The target is glutathione transferase from Tetracentron sinense, in a sequence that may be one domain of it.

Target sequence: MPVLIHADKPICESLIIVQYIDAVWTNGPTLLPSDPYDRAIALFWAAYIDDKWFPSVIGIARGQLEGKAKEAVIEQISAGLVLLEEAFEKCSKGKGFFSGEKIGYLDIVLGSFLGWISMTEKMIGTKLIDEAKTPCLVGWAERFCADNAVKEVMPEIEKLEEFAKLLQAMYRARPKPKL

Starting binder, a minibinder of 66 residues: MKVVIVRKKGGGYRIILPDGVILIPPPMYEDDEDEEREFKTVSEALRYLRNRVNPLQTPLLLFLNI

Nothing here has been tested at the bench: the structures come from a model, and so does every statement about binding.

The first step makes a single change, histidine in place of Tyr29. Tyr29 sits in a binder loop and rests against Leu166 of the target. Looking at histidine in place of Tyr29, the predicted binding verdict is strongly unfavorable. The model doesn't settle on a placement it trusts, so the contacts of His29 can't be read. A likely reason is that histidine is smaller and more polar than tyrosine, and so a poorer neighbor for a greasy leucine. The starting design stays the current lead.

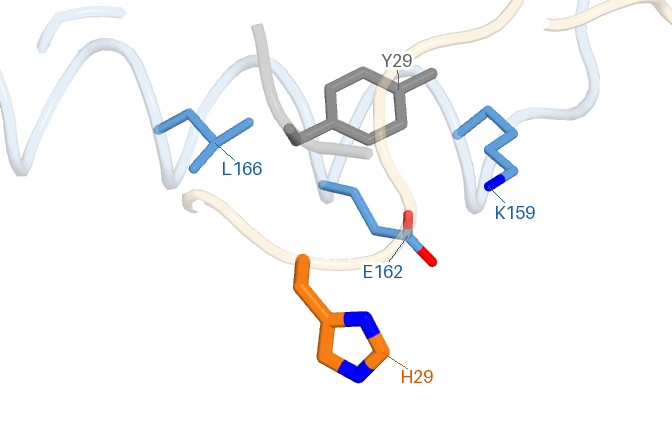
Close-up of histidine in place of Tyr29, with the variant laid onto the earlier design's pose; the old side chain is gray, the new one orange, and target residues Lys159, Glu162 and Leu166 are blue. Throughout, dashed lines are the polar contacts of just the one model drawn; the text follows the consensus of the predictions, so the two can differ.

The next step makes two changes, phenylalanine in place of Leu23 and tryptophan in place of Phe63. Leu23, on the binder's third strand, shares a backbone-to-backbone hydrogen bond with target Val3 and touches Val3 and Ile5. Phe63, on the second helix, touches target Leu15, Val18, Tyr105 and Ile108. Following this pair, the complex with the target is predicted to be less stable. Phe23 keeps the backbone bond but loses its side-chain contacts. Trp63 still meets Val18, now with Ile21 and Leu31, and leaves the other three. Both new side chains are bulkier, which may be hard to fit, though the pair can't be split into separate effects. The lead is unchanged.

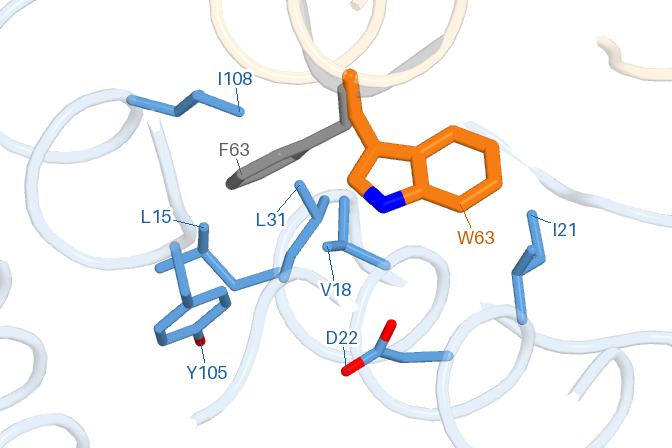
Close-up of tryptophan in place of Phe63, with target residues Leu15, Val18, Ile21, Asp22, Leu31, Tyr105 and Ile108.

Two changes on the second helix follow, lysine in place of Leu61 and aspartate in place of Asn65. Leu61 touches target Val153. Asn65 also touches Val153, and its side chain hydrogen-bonds to the backbone of Ala149 and to Glu152. Within the binder, the two changes together sharply decrease its predicted affinity for the target. No reliable pose comes back, so the new contacts are unknown. Asp65 would bring a negative charge near the negative Glu152, and Lys61 would set a charge beside a valine; either could hurt, and this step doesn't say which does. The lead stays as it was.

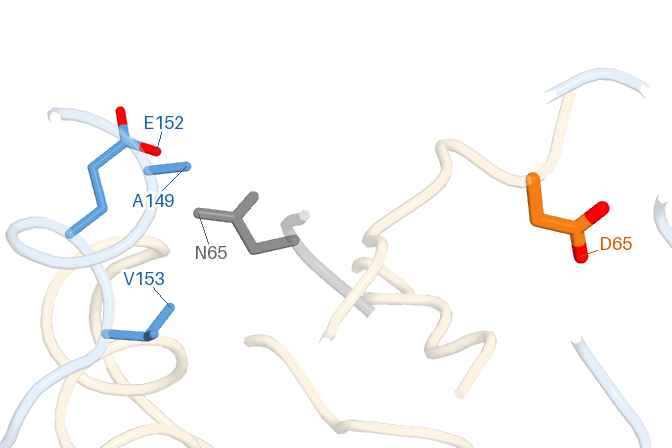
Close-up of aspartate in place of Asn65, with the variant laid onto the earlier design's pose and target residues Ala149, Glu152 and Val153 drawn.

Now tyrosine goes in place of Arg50, and tyrosine in place of Ile66. Arg50, on the first helix, hydrogen-bonds to the backbone of target Lys151, touches Val153 and forms a salt bridge with Glu156. Ile66, in the loop at the binder's end, sits against target Ile103 and Ile108. If we introduce both tyrosines, what the model expects is much looser binding. It offers no pose firm enough to show what they touch. Tyrosine has no positive charge to offer Glu156, which may be part of the trouble, but the change at Ile66 could matter as much. Neither is carried forward.

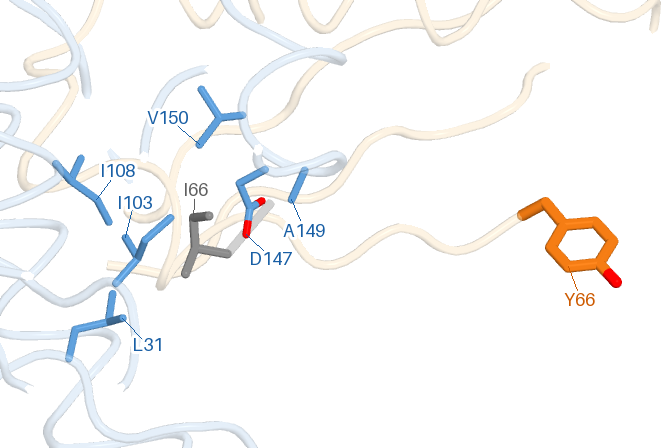
Close-up of tyrosine in place of Ile66, with the variant laid onto the earlier design's pose and target residues Leu31, Ile103, Ile108, Asp147, Ala149 and Val150 drawn.

This step pairs serine in place of Asn51 with leucine in place of Asn65. Asn51, in the loop after the first helix, hydrogen-bonds to the backbone of target Glu156 and touches Glu156 and Lys159. Asn65 holds the backbone of Ala149 and the side chain of Glu152, as before. When you put both changes into the binder, predicted affinity for the target falls steeply. Again the placement is too uncertain to list new contacts. Leucine's side chain can't form hydrogen bonds, so the two made by Asn65 would be lost; how much Ser51 adds to the damage is unclear. The current lead keeps both asparagines.

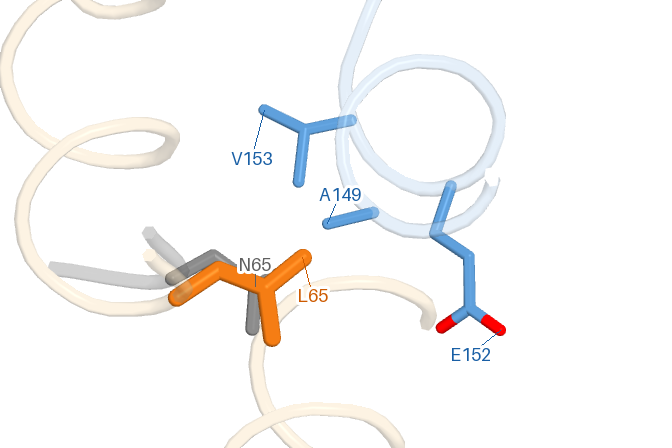
Close-up of leucine in place of Asn65, with target residues Ala149, Glu152 and Val153.

Next come lysine in place of Leu46 and leucine in place of Asn51. Leu46, on the first helix, touches target Val153, while Asn51 makes the contacts just described with Glu156 and Lys159. Introducing the two together is predicted to lower binding to the target by a large margin. The model can't place this variant with confidence either. The likely fault is a swap of characters: a charge arrives beside a greasy valine, and a greasy side chain replaces one that hydrogen-bonds. The two effects remain tangled, and the lead holds.

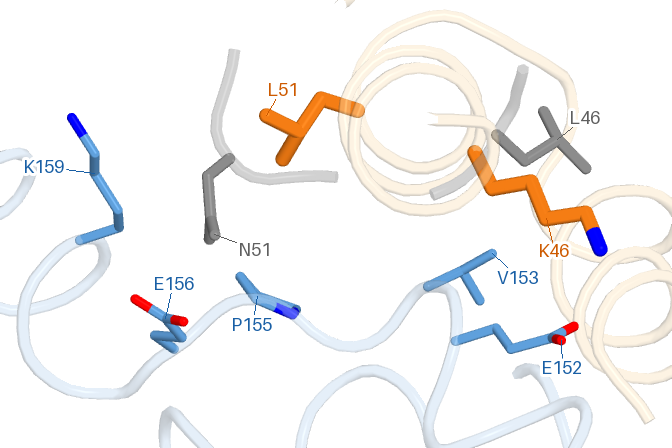
Close-up of leucine in place of Asn51 and lysine in place of Leu46, with the variant laid onto the earlier design's pose and target residues Glu152, Val153, Pro155, Glu156 and Lys159 drawn.

A single change comes next, proline in place of Ile66, the end-loop residue that sits against target Ile103 and Ile108. Looking at proline in place of Ile66, the computed verdict on binding is heavily unfavorable. The pose is not dependable, so nothing can be said about what Pro66 touches. Proline is smaller than isoleucine and probably covers less of the greasy patch formed by the two target isoleucines. Ile66 stays in the lead.

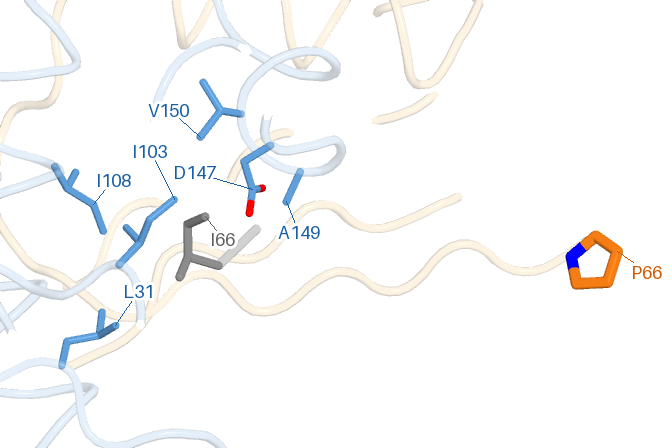
Close-up of proline in place of Ile66, with the variant laid onto the earlier design's pose and target residues Leu31, Ile103, Ile108, Asp147, Ala149 and Val150 drawn.

This step joins lysine in place of Arg50 to leucine in place of Asn65. In the current lead, Arg50 bonds to the backbone of target Lys151, pairs with Glu156 and touches Val153; Asn65 bonds to the backbone of Ala149 and to Glu152. Following these changes, the modelled complex with the target is far less stable. The new contacts can't be trusted enough to report. Lysine keeps the positive charge, so loss of charge at position 50 can't be the explanation. The loss of Asn65's hydrogen bonds is a plausible contributor, but the step doesn't isolate it. The lead does not move.

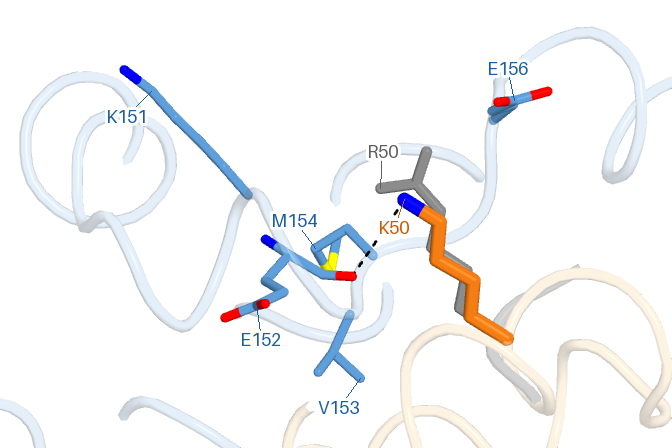
Close-up of lysine in place of Arg50, with target residues Lys151, Glu152, Val153, Met154 and Glu156.

Glutamate now goes in place of Met28, alone. Met28 sits in a binder loop and touches target Phe163, Leu166 and Met170. Within the binder, this one change greatly decreases its predicted affinity for the target. The model finds no placement it can stand behind. The probable reason is simple: all three neighbors are greasy, and glutamate brings a negative charge with nothing among them to pair with. Met28 remains.

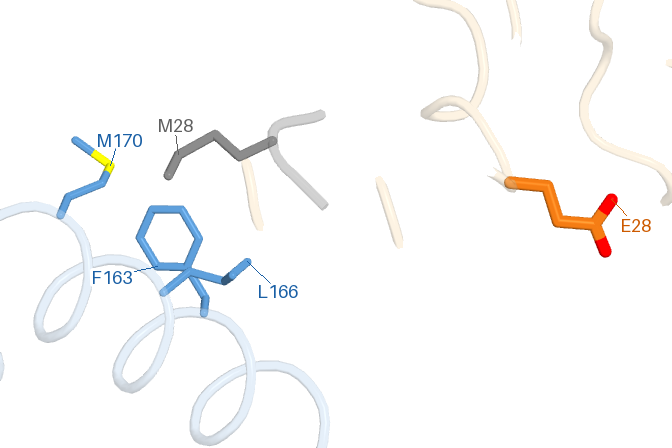
Close-up of glutamate in place of Met28, with the variant laid onto the earlier design's pose and target residues Phe163, Leu166 and Met170 drawn.

The next change is phenylalanine in place of Leu62, on the second helix. Leu62 has one of the widest sets of contacts in the binder, touching target Ile108, Ser112, Phe144, Val150, Val153 and Met154. If we introduce phenylalanine here, what the model expects is looser binding. This time the contacts can be read. Phe62 keeps all of them except Ile108; nearby, binder Leu56 gains Ile58 and binder Thr58 loses Met154. Phenylalanine is just as greasy but larger, so a tight fit around leucine is a reasonable guess. The change is not carried forward.

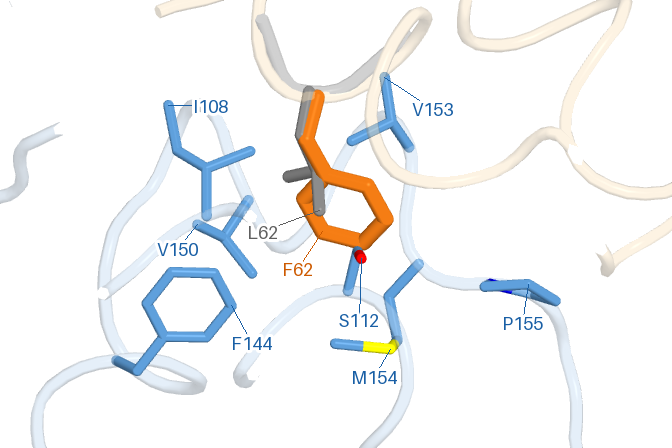
Close-up of phenylalanine in place of Leu62, with target residues Ile108, Ser112, Phe144, Val150, Val153, Met154 and Pro155.

Valine in place of Pro25 comes next, on the third strand, where Pro25 touches target Met1 and Pro2. When you put this valine into the binder, predicted affinity for the target rises. Val25 itself keeps only a faint contact with Pro2. The rest of the strand shifts its grip: Val21 now touches Leu4 and Trp25, and Ile22 takes over the backbone-to-backbone hydrogen bond with Ile5 that Val21 had made, while Leu23 loses its backbone bond and its contact with Val3. Valine suits a strand better than proline does, which may help, though the contacts alone don't account for the gain. Val25 is carried forward in the new current lead.

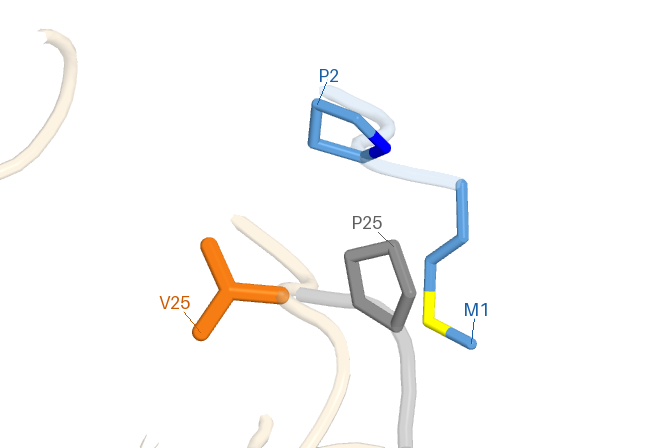
Close-up of valine in place of Pro25, with the old binder laid onto the new pose and target residues Met1 and Pro2 drawn.

From this lead, two changes go in together, phenylalanine in place of Leu56 and lysine in place of Pro59. Leu56, in the loop before the second helix, touches target Phe54, Trp116 and Phe163. Pro59, on that helix, touches Ser112 and Phe113. Introducing the pair is predicted to raise binding to the target. Phe56 keeps its three partners and adds Ile58 and Leu167. Lys59 touches Leu15 and Phe113 and forms a salt bridge with Asp50. There are losses too: Arg50 gives up its bond to the backbone of Lys151 and its salt bridge with Glu156, and Gln57 loses a hydrogen bond to Ser14. An aromatic ring among greasy neighbors and a positive charge beside an aspartate both make sense, but the credit can't be divided. Both changes join the lead.

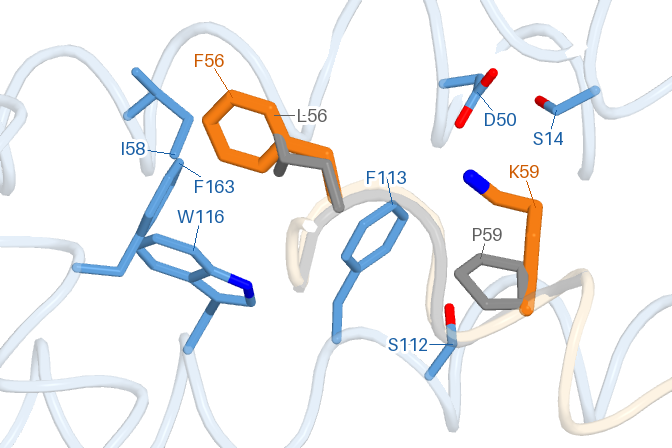
Close-up of phenylalanine in place of Leu56 and lysine in place of Pro59, with target residues Ser14, Asp50, Ile58, Ser112, Phe113, Trp116 and Phe163.

Tyrosine in place of Val21 is tried alone. Val21, on the third strand, touches target Leu4, His6 and Trp25. Looking at tyrosine in place of Val21, the predicted binding verdict is neutral. Tyr21 touches the same three residues. Farther off, Arg50 trades its bond to the backbone of Met154 for one to the backbone of Lys151 and a salt bridge with Glu156, with no clear net benefit. The unchanged local contacts fit the flat result. The lead keeps Val21.

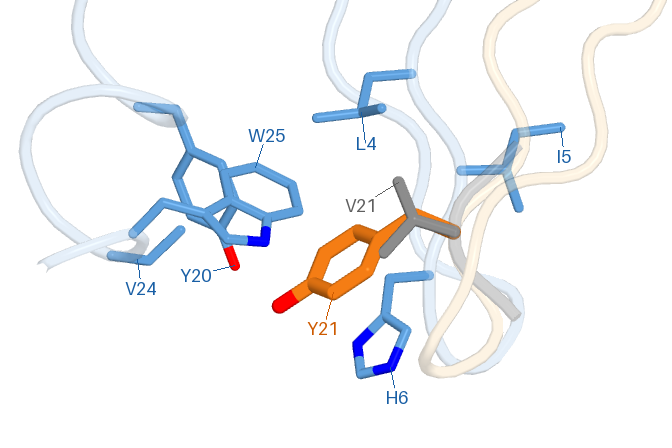
Close-up of tyrosine in place of Val21, with target residues Leu4, Ile5, His6, Tyr20, Val24 and Trp25.

The next pair is lysine in place of Arg47 and arginine in place of Leu62. Arg47, on the first helix, touches target Glu152 and forms a salt bridge with it. Leu62 now touches Ile108, Ser112, Val150, Val153 and Met154. Following these changes, the complex with the target is predicted to be less stable. Lys47 keeps its contact and salt bridge. Arg62 gains Ala149 and a salt bridge with Asp147, but loses Ser112 and Met154. Elsewhere, Ser43 gains a hydrogen bond to Glu152 and Arg50 regains its links to Lys151 and Glu156, while Ile66 loses both target isoleucines. The new salt bridge probably doesn't repay the cost of a charge in such a greasy spot. The lead is unchanged.

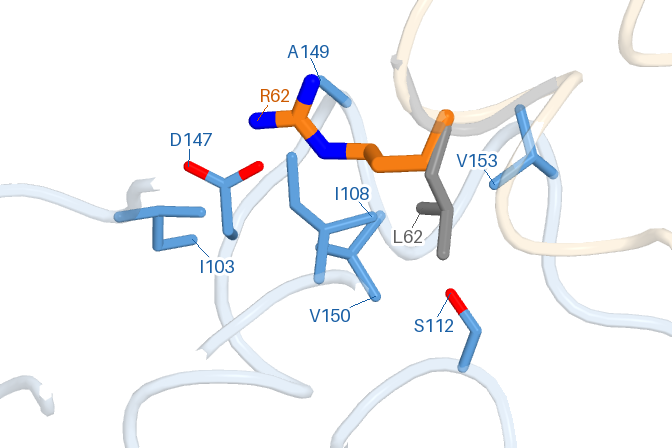
Close-up of arginine in place of Leu62, with target residues Ile103, Ile108, Ser112, Asp147, Ala149, Val150 and Val153.

Valine goes in place of Phe63 on the second helix. In the current lead, Phe63 touches target Val18, Leu31, Tyr105 and Ile108. Within the binder, this change increases its predicted affinity for the target. Val63 touches only Val18 and Ile21, and the backbone of Pro55 gains a hydrogen bond to Trp116. Fewer contacts at position 63 don't explain the gain; a smaller side chain may simply relieve crowding. Val63 is carried forward.

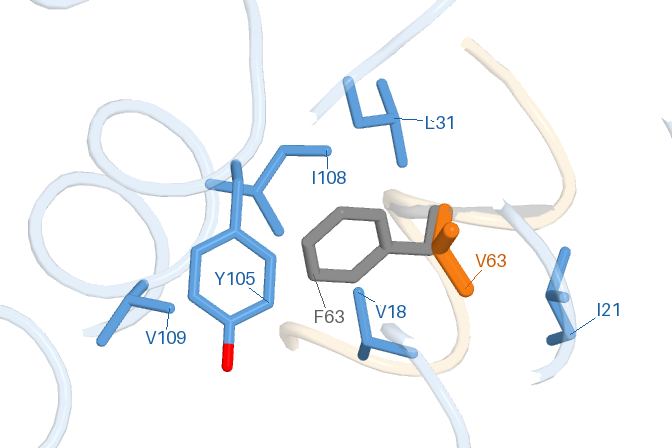
Close-up of valine in place of Phe63, with target residues Val18, Ile21, Leu31, Tyr105, Ile108 and Val109.

Two more changes go in, threonine in place of Val21 and tyrosine in place of Gln57. Val21 touches target Leu4, His6 and Trp25, and Gln57, in the loop before the second helix, touches Pro2. If we introduce both, what the model expects is steady binding. Thr21 and Tyr57 touch the same residues as their predecessors, and Lys59 gains a contact with Val18. With so little altered, a flat result is unsurprising. The lead stays put.

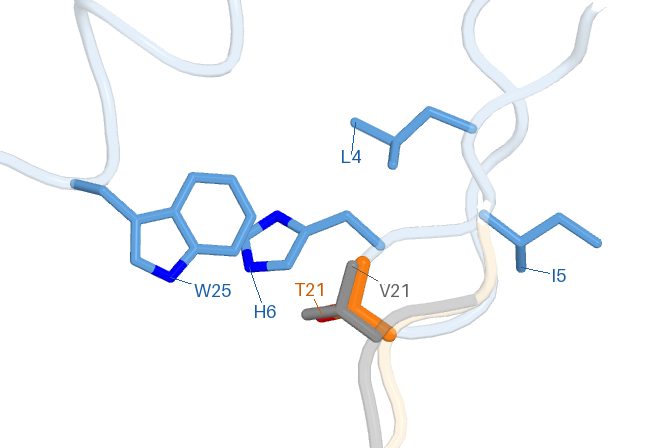
Close-up of threonine in place of Val21, with target residues Leu4, Ile5, His6 and Trp25.

Alanine in place of Ile22 is now paired with phenylalanine in place of Leu60. Ile22, on the third strand, shares a backbone-to-backbone hydrogen bond with target Ile5. Leu60, on the second helix, touches Pro2, Ser14 and Ile17. When you put both changes into the binder, predicted affinity for the target falls. Ala22 keeps the backbone bond, and Phe60 keeps its contacts and adds Val18. Asn51 gains a hydrogen bond to Glu156, and Val63 reaches Leu31 and Ile108. Against that, Val21 loses Leu4, and Pro55 loses both its backbone bond to Trp116 and its contact there. Those losses may matter, but which change causes them is unknown. Neither is kept.

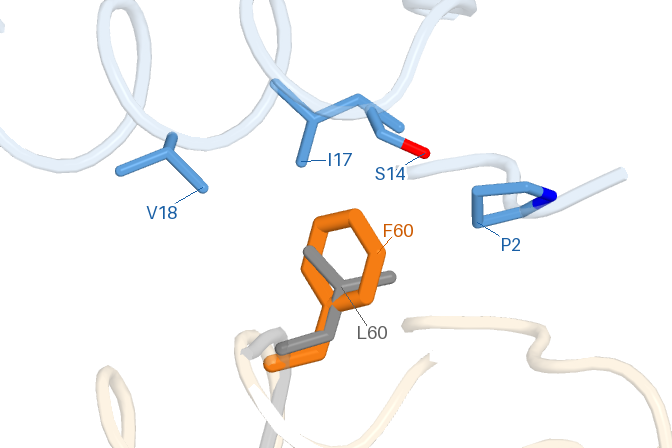
Close-up of phenylalanine in place of Leu60, with target residues Pro2, Ser14, Ile17 and Val18.

This step puts glutamate in place of Pro55 and histidine in place of Lys59. Pro55, in the loop before the second helix, makes a backbone hydrogen bond to target Trp116 and touches Trp116, Leu160 and Phe163. Lys59 touches Ser14 and Leu15 and holds its salt bridge with Asp50. Introducing both is predicted to lower binding to the target. Glu55 loses the backbone bond and Leu160; His59 touches Leu15 and Ser112 but has no salt bridge. Tyr29 and Arg50 each lose a hydrogen bond, to Glu162 and to the backbone of Met154, and Asn54 loses Phe163, though Asn51 gains a bond to Glu156. Histidine is often uncharged, so it is likely a weaker partner for Asp50, but Glu55 may share the blame. The lead stands.

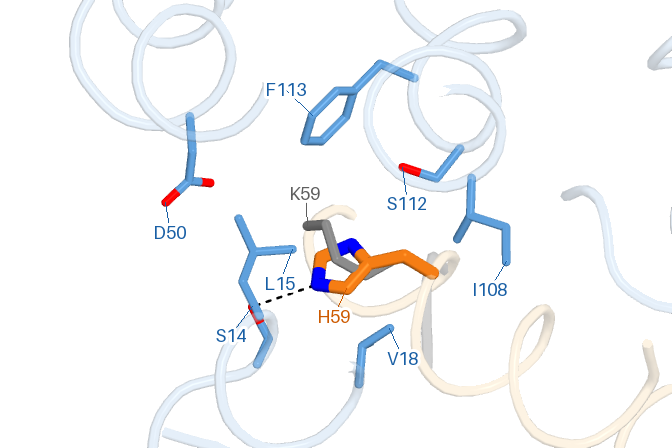
Close-up of histidine in place of Lys59, with target residues Ser14, Leu15, Val18, Asp50, Ile108, Ser112 and Phe113.

The best design overall is therefore the lead that gained Val63. It differs from the start by Val25, Phe56, Lys59 and Val63, and is predicted to bind far better than the starting binder.

Final binder: MKVVIVRKKGGGYRIILPDGVILIVPPMYEDDEDEEREFKTVSEALRYLRNRVNPFQTKLLLVLNI

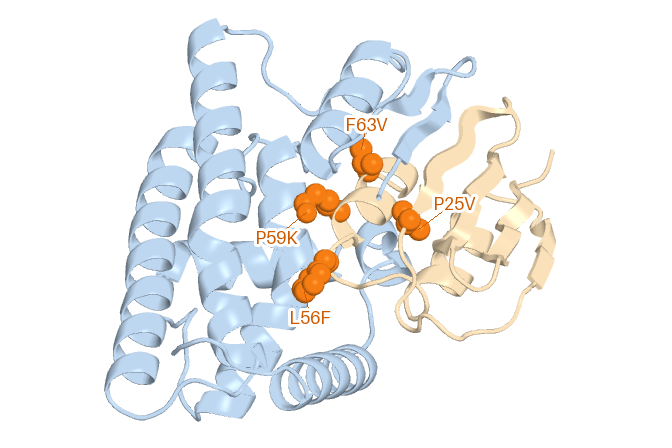
The whole final complex, with the target in pale blue, the binder in pale orange, and the side chains that differ from the start as orange spheres.

What this target wants, as far as the predictions go, is a mostly greasy binder surface with a few well-placed polar and charged groups. The center is position 62, which faces target Ile108, Val150, Val153 and their neighbors. Leucine is favored there; phenylalanine alone does worse, and so does arginine, though it was tried with a second change. Next to it, position 63 favors a small greasy side chain such as valine, and bulk looks unhelpful.

At the edge near Phe163 and Leu166, the predictions favor methionine at 28 and tyrosine at 29, and warn strongly against glutamate at 28 and histidine at 29. Ile66 suits target Ile103 and Ile108, and proline there is costly. Phenylalanine at 56 and lysine at 59 are favored as a pair, the lysine facing Asp50; their separate shares are unknown.

Polar anchors deserve care. Asn65 reaches the Ala149 backbone and Glu152, and every design that replaces it does much worse, but always alongside another change. The same caution applies to Asn51 and Arg50 near Glu156. On the third strand, valine is favored over proline at 25, while 21 accepts valine, tyrosine or, in a paired test, threonine with little effect.

The predictions advise against placing charge among the target's greasy residues, adding bulk at 62, or giving up the asparagine at 65 without testing that change on its own.